Mutating a minibinder against a globin domain

The target is a globin domain-containing protein from Planctomycetota.

Target sequence: MNSTLSAAQADMIKQSFGLLSSQAAEIVDQFYDNLFKAAPGVRSMFPSDMTEQKRHLLSAIKLVVQNADRLHALEAPLNEMGARHVGYGAKPEHYPVVRDTLLATLAEIAGNAWTDEIQAAWTEALNLVAAAMLRGAEGQKRLAA

Starting binder sequence: MELTEEERNEHLEKFKQEFIEQGDPELVAAVERAKELQKGNEEEAYEAMTLLLVMAVAREQERRAAQ

Here is the predicted structure of the unmutated complex.
Amino acid sequence: MNSTLSAAQADMIKQSFGLLSSQAAEIVDQFYDNLFKAAPGVRSMFPSDMTEQKRHLLSAIKLVVQNADRLHALEAPLNEMGARHVGYGAKPEHYPVVRDTLLATLAEIAGNAWTDEIQAAWTEALNLVAAAMLRGAEGQKRLAA
Amino acid sequence: MELTEEERNEHLEKFKQEFIEQGDPELVAAVERAKELQKGNEEEAYEAMTLLLVMAVAREQERRAAQ
Repeated sequence: MNSTLSAAQADMIKQSFGLLSSQAAEIVDQFYDNLFKAAPGVRSMFPSDMTEQKRHLLSAIKLVVQNADRLHALEAPLNEMGARHVGYGAKPEHYPVVRDTLLATLAEIAGNAWTDEIQAAWTEALNLVAAAMLRGAEGQKRLAA
Repeated sequence: MELTEEERNEHLEKFKQEFIEQGDPELVAAVERAKELQKGNEEEAYEAMTLLLVMAVAREQERRAAQ
């Protein structure tokens, strides 16, 4: 059952994020810039100062990195997060938008340090997080029905 | 510069009207939910606003694929 990363993949997640740690603010800055580039018409819906919004996203990313070797331990909080996101309007097709944007962002910042193995490790980690959120989302729909 | 709750709601209402004009009922509903959360849990409000942006991106990708 692929409900966790391999030890090697977990190490890659922690090591690659560690190399980027002095640029952690740049990760979330670039993530939102990439989303706004893709949907420029909604930029004015958001304030020019997004410091707190970015801090909350970075905290979520750090939590995943810190638990990369034990992602199954995050099942309950990820289920709860997924259930909340159904309430906001989230659908399964939205999760790849987040995953792909974050992967592109990390690759852009890491530059030549970004390898196929690192890409694969982050992709698997983000897929596992999305799967856990979608399990919580599915539970929310059944209870509401 | 921080916006007051009233100013944030005015921004969201403007975009709700734009989404109505564009015929995007899922985005309209998401704006309504984000407005409701502004008075509640701050973390949930941030999550809802990030999702709203993600939803707008998904919709834009659909529009470009259809052209």

All structures and binding outcomes here come from computation, and none has been measured.

1. Do the binder mutations Y46W and L53R leave binding unchanged? No, predicted binding goes down. In the binder's third helix, L53 nestles among the target's Y32, L35, F36 and F46. Arginine keeps only F46 of these and turns to the target's M45, hydrogen bonding to its backbone. W46 trades a backbone hydrogen bond with target Q53 for a bond to H56. A charge in a greasy pocket is the likely problem, though either mutation could contribute. The starting design remains the baseline.

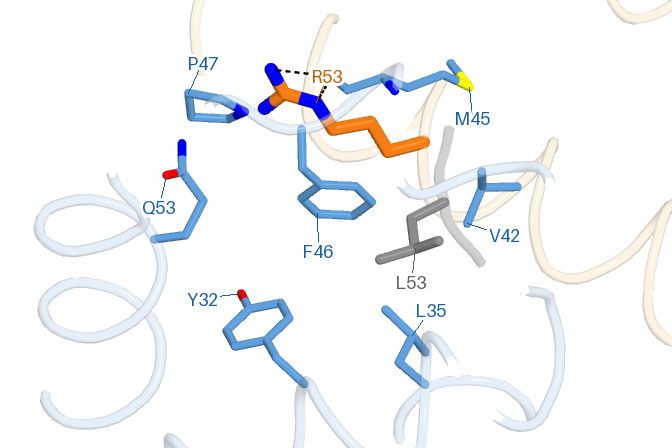
L53R beside target Y32, L35, M45 and F46, with the old side chain gray, the new one orange and target residues blue. Here and below, any dashes link polar atoms that lie close in one sampled model; a bond that most other predictions lack is treated as absent in the text.

2. Would you rate E18Y with E44K as positive, negative or null for affinity? Positive, the prediction says. In the first helix, E18 has no lasting partner, whereas tyrosine lies against the target's G41, V42 and M45. In the third, K44 largely lets go of target R84 and Y88. Covering a nonpolar patch with a ring plausibly explains the gain, but the mutations are not tested apart. Both enter the baseline.

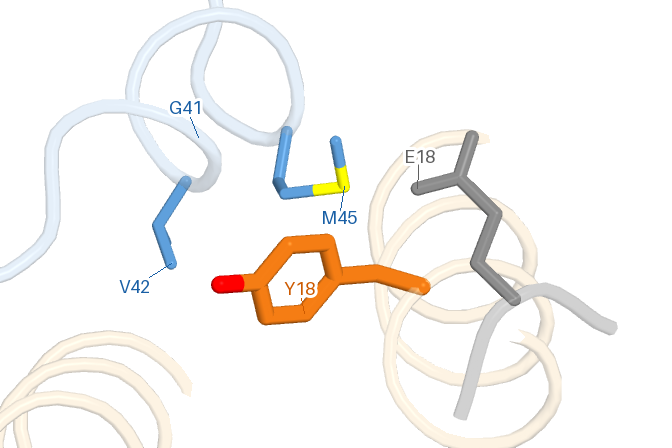
E18Y with target G41, V42 and M45.

3. Should E36K with A58V be considered a downgrade from the baseline? No, it is a predicted upgrade. A58, in the third helix, only grazes the target's H94 and V97, while the larger valine rests against H94, perhaps filling a gap. Position 36, in the second helix, has no stable target contact either way. Both mutations are carried forward.

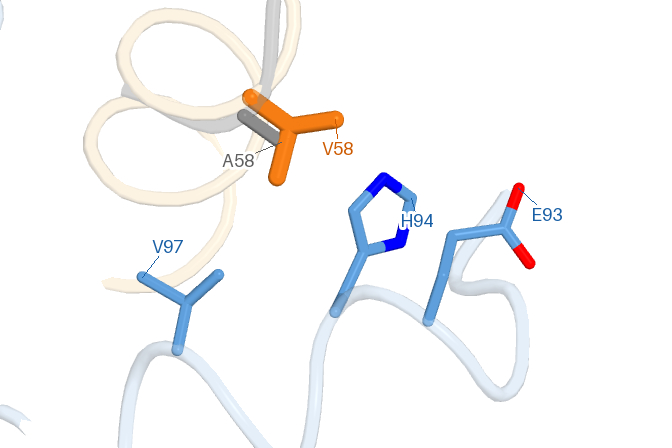
A58V with target E93, H94 and V97.

4. Is binding the same after E43A, Y46S, L53F and V54K? No, predicted binding falls sharply. This design cannot be placed reliably on the target, so its contacts are unknown. In the baseline, V54 sits against the target's H94, V97 and V98, where burying a lysine would probably be costly, but the other mutations also alter interface residues.

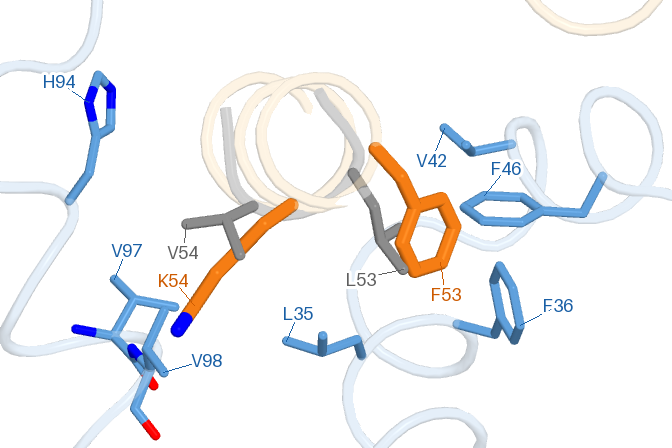
L53F and V54K laid onto the baseline's pose, near target L35, F46, H94 and V97.

5. Is H11R with R64K positive, negative or null for affinity? Null, most likely, in the prediction. At position 11 in the first helix, arginine stays against the target's P47 and shifts a hydrogen bond from the backbone of M45 to that of S44, apparently an even trade. K64 loses only a glancing touch on target A38. The baseline stands.

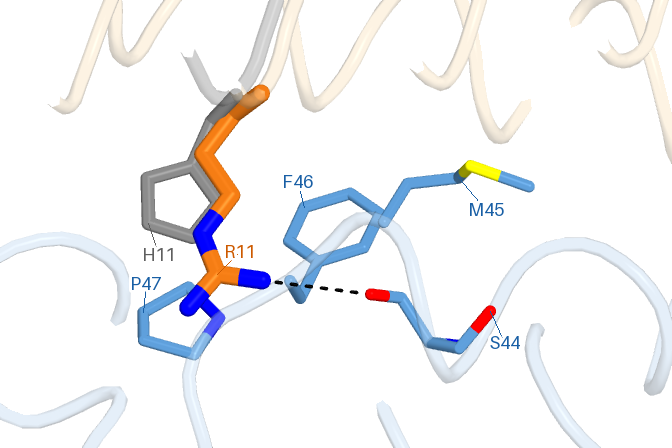
H11R with target S44, M45 and P47.

6. Does L37N with E43P count as a downgrade? Yes, a predicted downgrade. The second helix's L37 covers target G87 and Y88, while the polar asparagine reaches only Y88. P43 still touches target H56 but lacks glutamate's hydrogen bond to it. Either loss could matter.

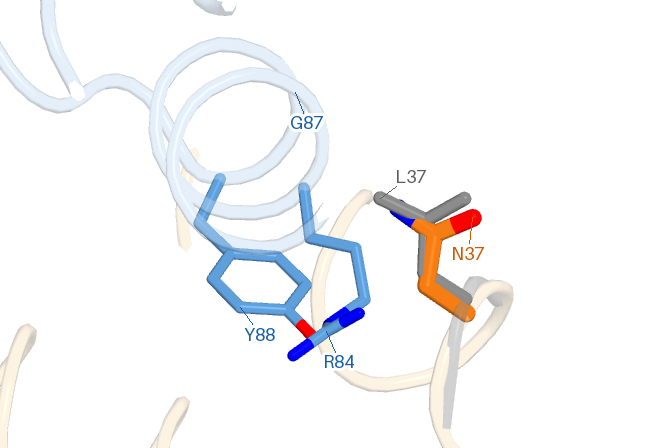
L37N with target R84, G87 and Y88.

7. Do E43A and L53R leave binding as it was? No, computed binding drops steeply. A43 loses hold of the target's H56, and R53 again abandons target Y32, L35 and F36 for the M45 backbone. Losing a polar contact and a hydrophobic anchor together probably compounds the damage.

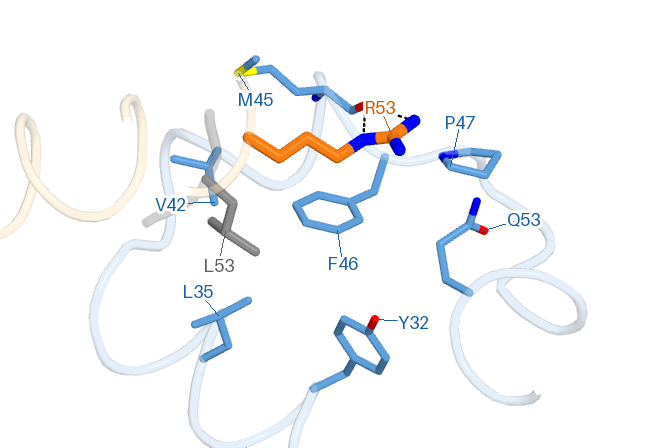
L53R with target Y32, L35, M45 and F46.

8. How would you rate E43L with E60P for affinity? Strongly negative, by prediction. No trustworthy bound arrangement emerges, so any explanation is an inference. Leucine cannot reproduce E43's hydrogen bond to target H56. Proline, replacing a glutamate that leans on target A39, may disrupt the binder's third helix.

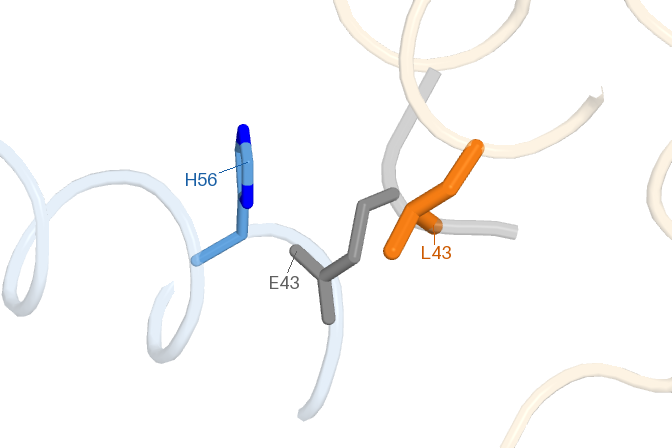
E43L laid onto the baseline's pose, beside target H56.

9. Is the design with E43S and L53I a step down? Yes, a large one in predicted binding. I53 touches the same target residues as leucine, while the short S43 scarcely reaches target H56. The contacts point to the lost hydrogen bond at binder position 43, although isoleucine's different branching may also fit the pocket less well.

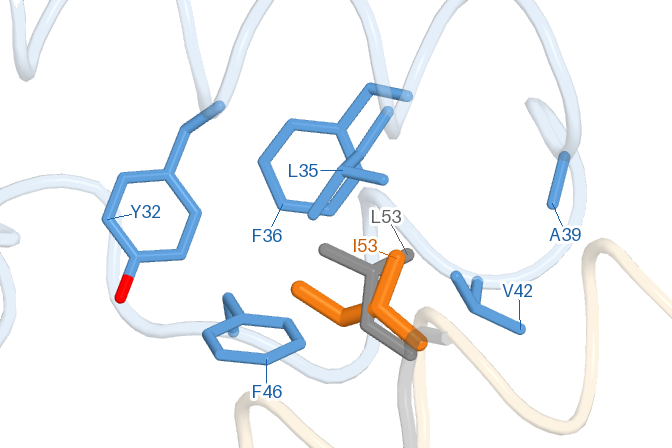
L53I with target Y32, L35, F36, V42 and F46.

10. Does binding hold steady with H11F and R64K? No, it is predicted to weaken. F11 lies along the target's M45, F46 and P47, but its ring cannot hydrogen bond to their backbone. K64 again has no lasting contact. Design 5 differs only in having arginine at position 11, which suggests that a hydrogen bond donor matters there.

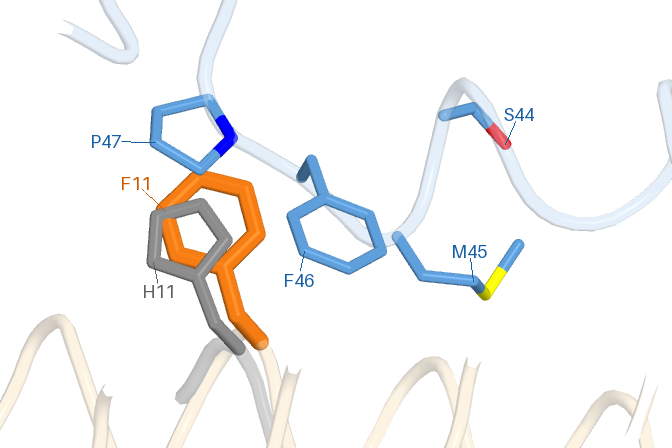
H11F with target S44, M45, F46 and P47.

11. Are M49W, L51G, E60D and R64M together positive, negative or null? Heavily negative for modelled affinity. W49 adds contacts with the target's P47 and Q53, but G51 vacates the space against target H85, Y88 and A90. D60 only skims the target, and M64 has no stable contact. Glycine, which both removes packing and loosens helices, is a reasonable suspect among the four.

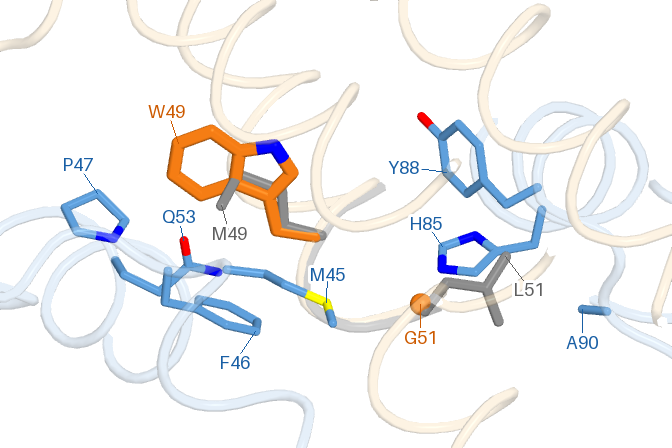
M49W and L51G with target F46, P47, Q53, H85, Y88 and A90.

12. Should we call F15M, A30I, R33K and Y46R a downgrade? Yes, as computed. On the target, M15 loses V42, K33 loses the hydrogen bond to the G87 backbone, and R46 loses both H56 and the bond to Q53. The binder's I30 gains target G89, which seemingly does not offset these scattered losses.

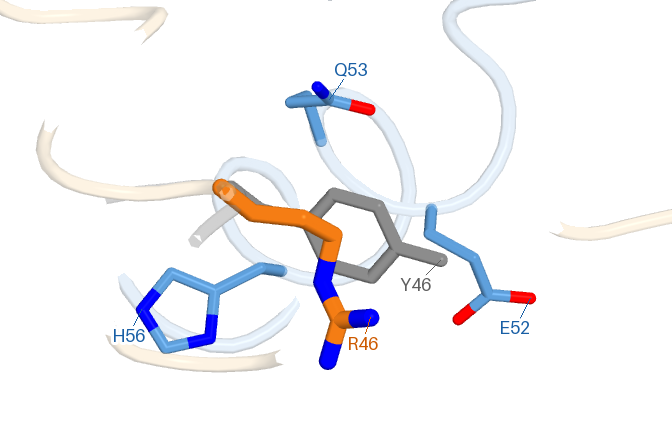
Y46R with target E52, Q53 and H56.

13. Do E2D and A48E leave binding unchanged? No, expected binding goes far down. In the binder's opening loop, D2 remains near the like-charged target E52 but no longer rests on it. E48 meets target Y88 as alanine did, while the binder's R33 loses its hold on G87 and Y88. A larger, charged residue may crowd this spot, though the contacts only partly explain so large a drop.

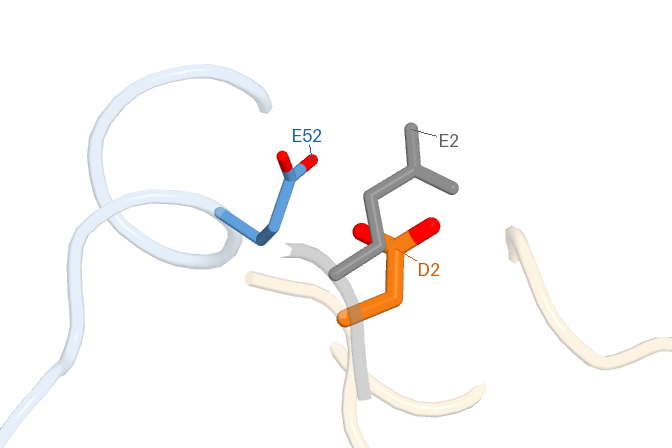
E2D with target E52.

14. What rating would you give K14R, F15Y, E26H and L51H together? Strongly negative for predicted affinity. R14 keeps target M45, but Y15 loses target V42 and M45, and H26 gives up the salt bridge to target K91. H51 retains leucine's neighbors and adds a hydrogen bond to target H94. The lost packing and charge pairing may both contribute.

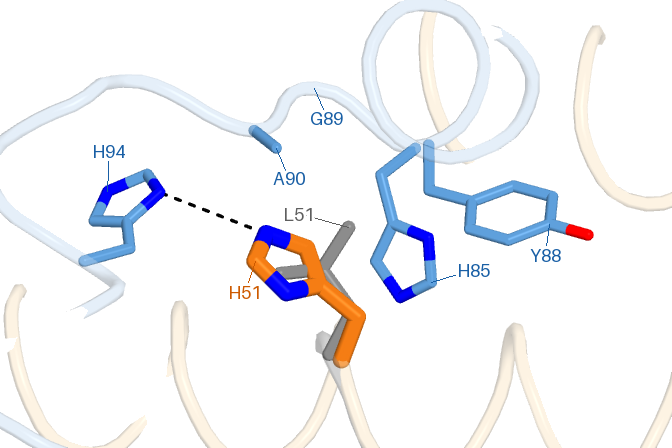
L51H with target H85, Y88, A90 and H94.

15. Is M49N with L51H a downgrade from the baseline? Yes, the prediction makes it one. N49 gains a hydrogen bond to target Q53, and H51 again bonds to target H94, which the binder's V54 no longer touches. Polar groups must shed water to enter an interface, and these bonds may not repay that cost.

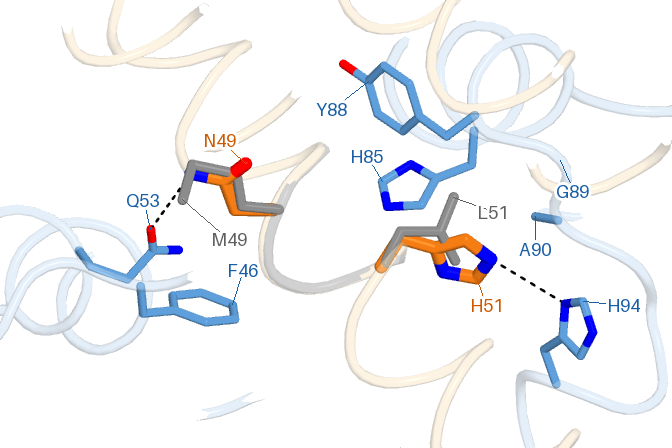
L51H and M49N with target F46, Q53, H85, Y88 and H94.

16. Is binding unaffected by F15I and V54H? No, modelled binding declines greatly. I15 keeps target M45 but loses V42 and F46. H54 leaves the target's H94, V97 and V98 for Y32 and F46, hydrogen bonding to Y32. Both mutations give up hydrophobic packing, which probably underlies the decline.

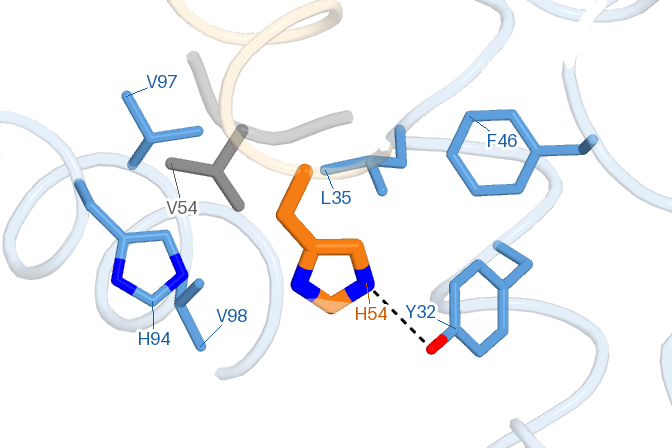
V54H with target Y32, F46, H94, V97 and V98.

17. Would you rate H11R, A30S, E42P and R64K as positive, negative or null? Positive for predicted affinity. H11R and R64K make little difference in design 5, so the gain probably involves the other two. S30 hydrogen bonds to the backbone of target Y88, a residue that alanine only brushes. P42 has no lasting target contact but may settle the start of the third helix, where the binder's E43 gains a salt bridge to target R55. All four are kept.

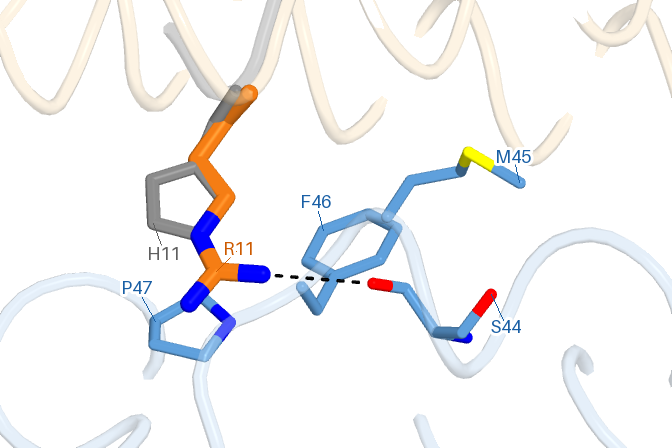
H11R with target S44, M45 and P47.

Design 17 is the best overall, with a confidently modelled interface and predicted binding far better than the start's. It carries H11R, E18Y, A30S, E36K, E42P, E44K, A58V and R64K.

Final binder sequence: MELTEEERNERLEKFKQYFIEQGDPELVASVERAKKLQKGNPEKAYEAMTLLLVMAVVREQERKAAQ

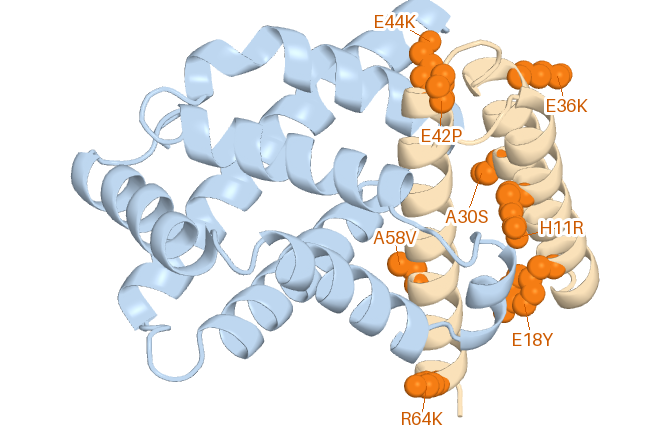
The final complex, with the target pale blue, the binder pale orange and side chains that differ from the start as orange spheres.

Against this target, the predictions favor a hydrophobic core on the binder's third helix: L53 in the pocket of target Y32, L35, F36 and F46, L51 against target H85 and Y88, and V54 and V58 by target H94. On the first helix, they favor aromatic F15 and Y18 over target V42 and M45.

Around that core, they favor well-placed polar groups: histidine or arginine at binder position 11 and S30 and R33 for the target's backbone, E43 for target R55 and H56, and E26 for target K91. They disfavor charged or polar residues at binder positions 51, 53 and 54, glycine at 51, a bulky charge at 48, proline at 60 and replacing E43. Because mutations are always tried in groups, most of these single-position preferences remain inferences.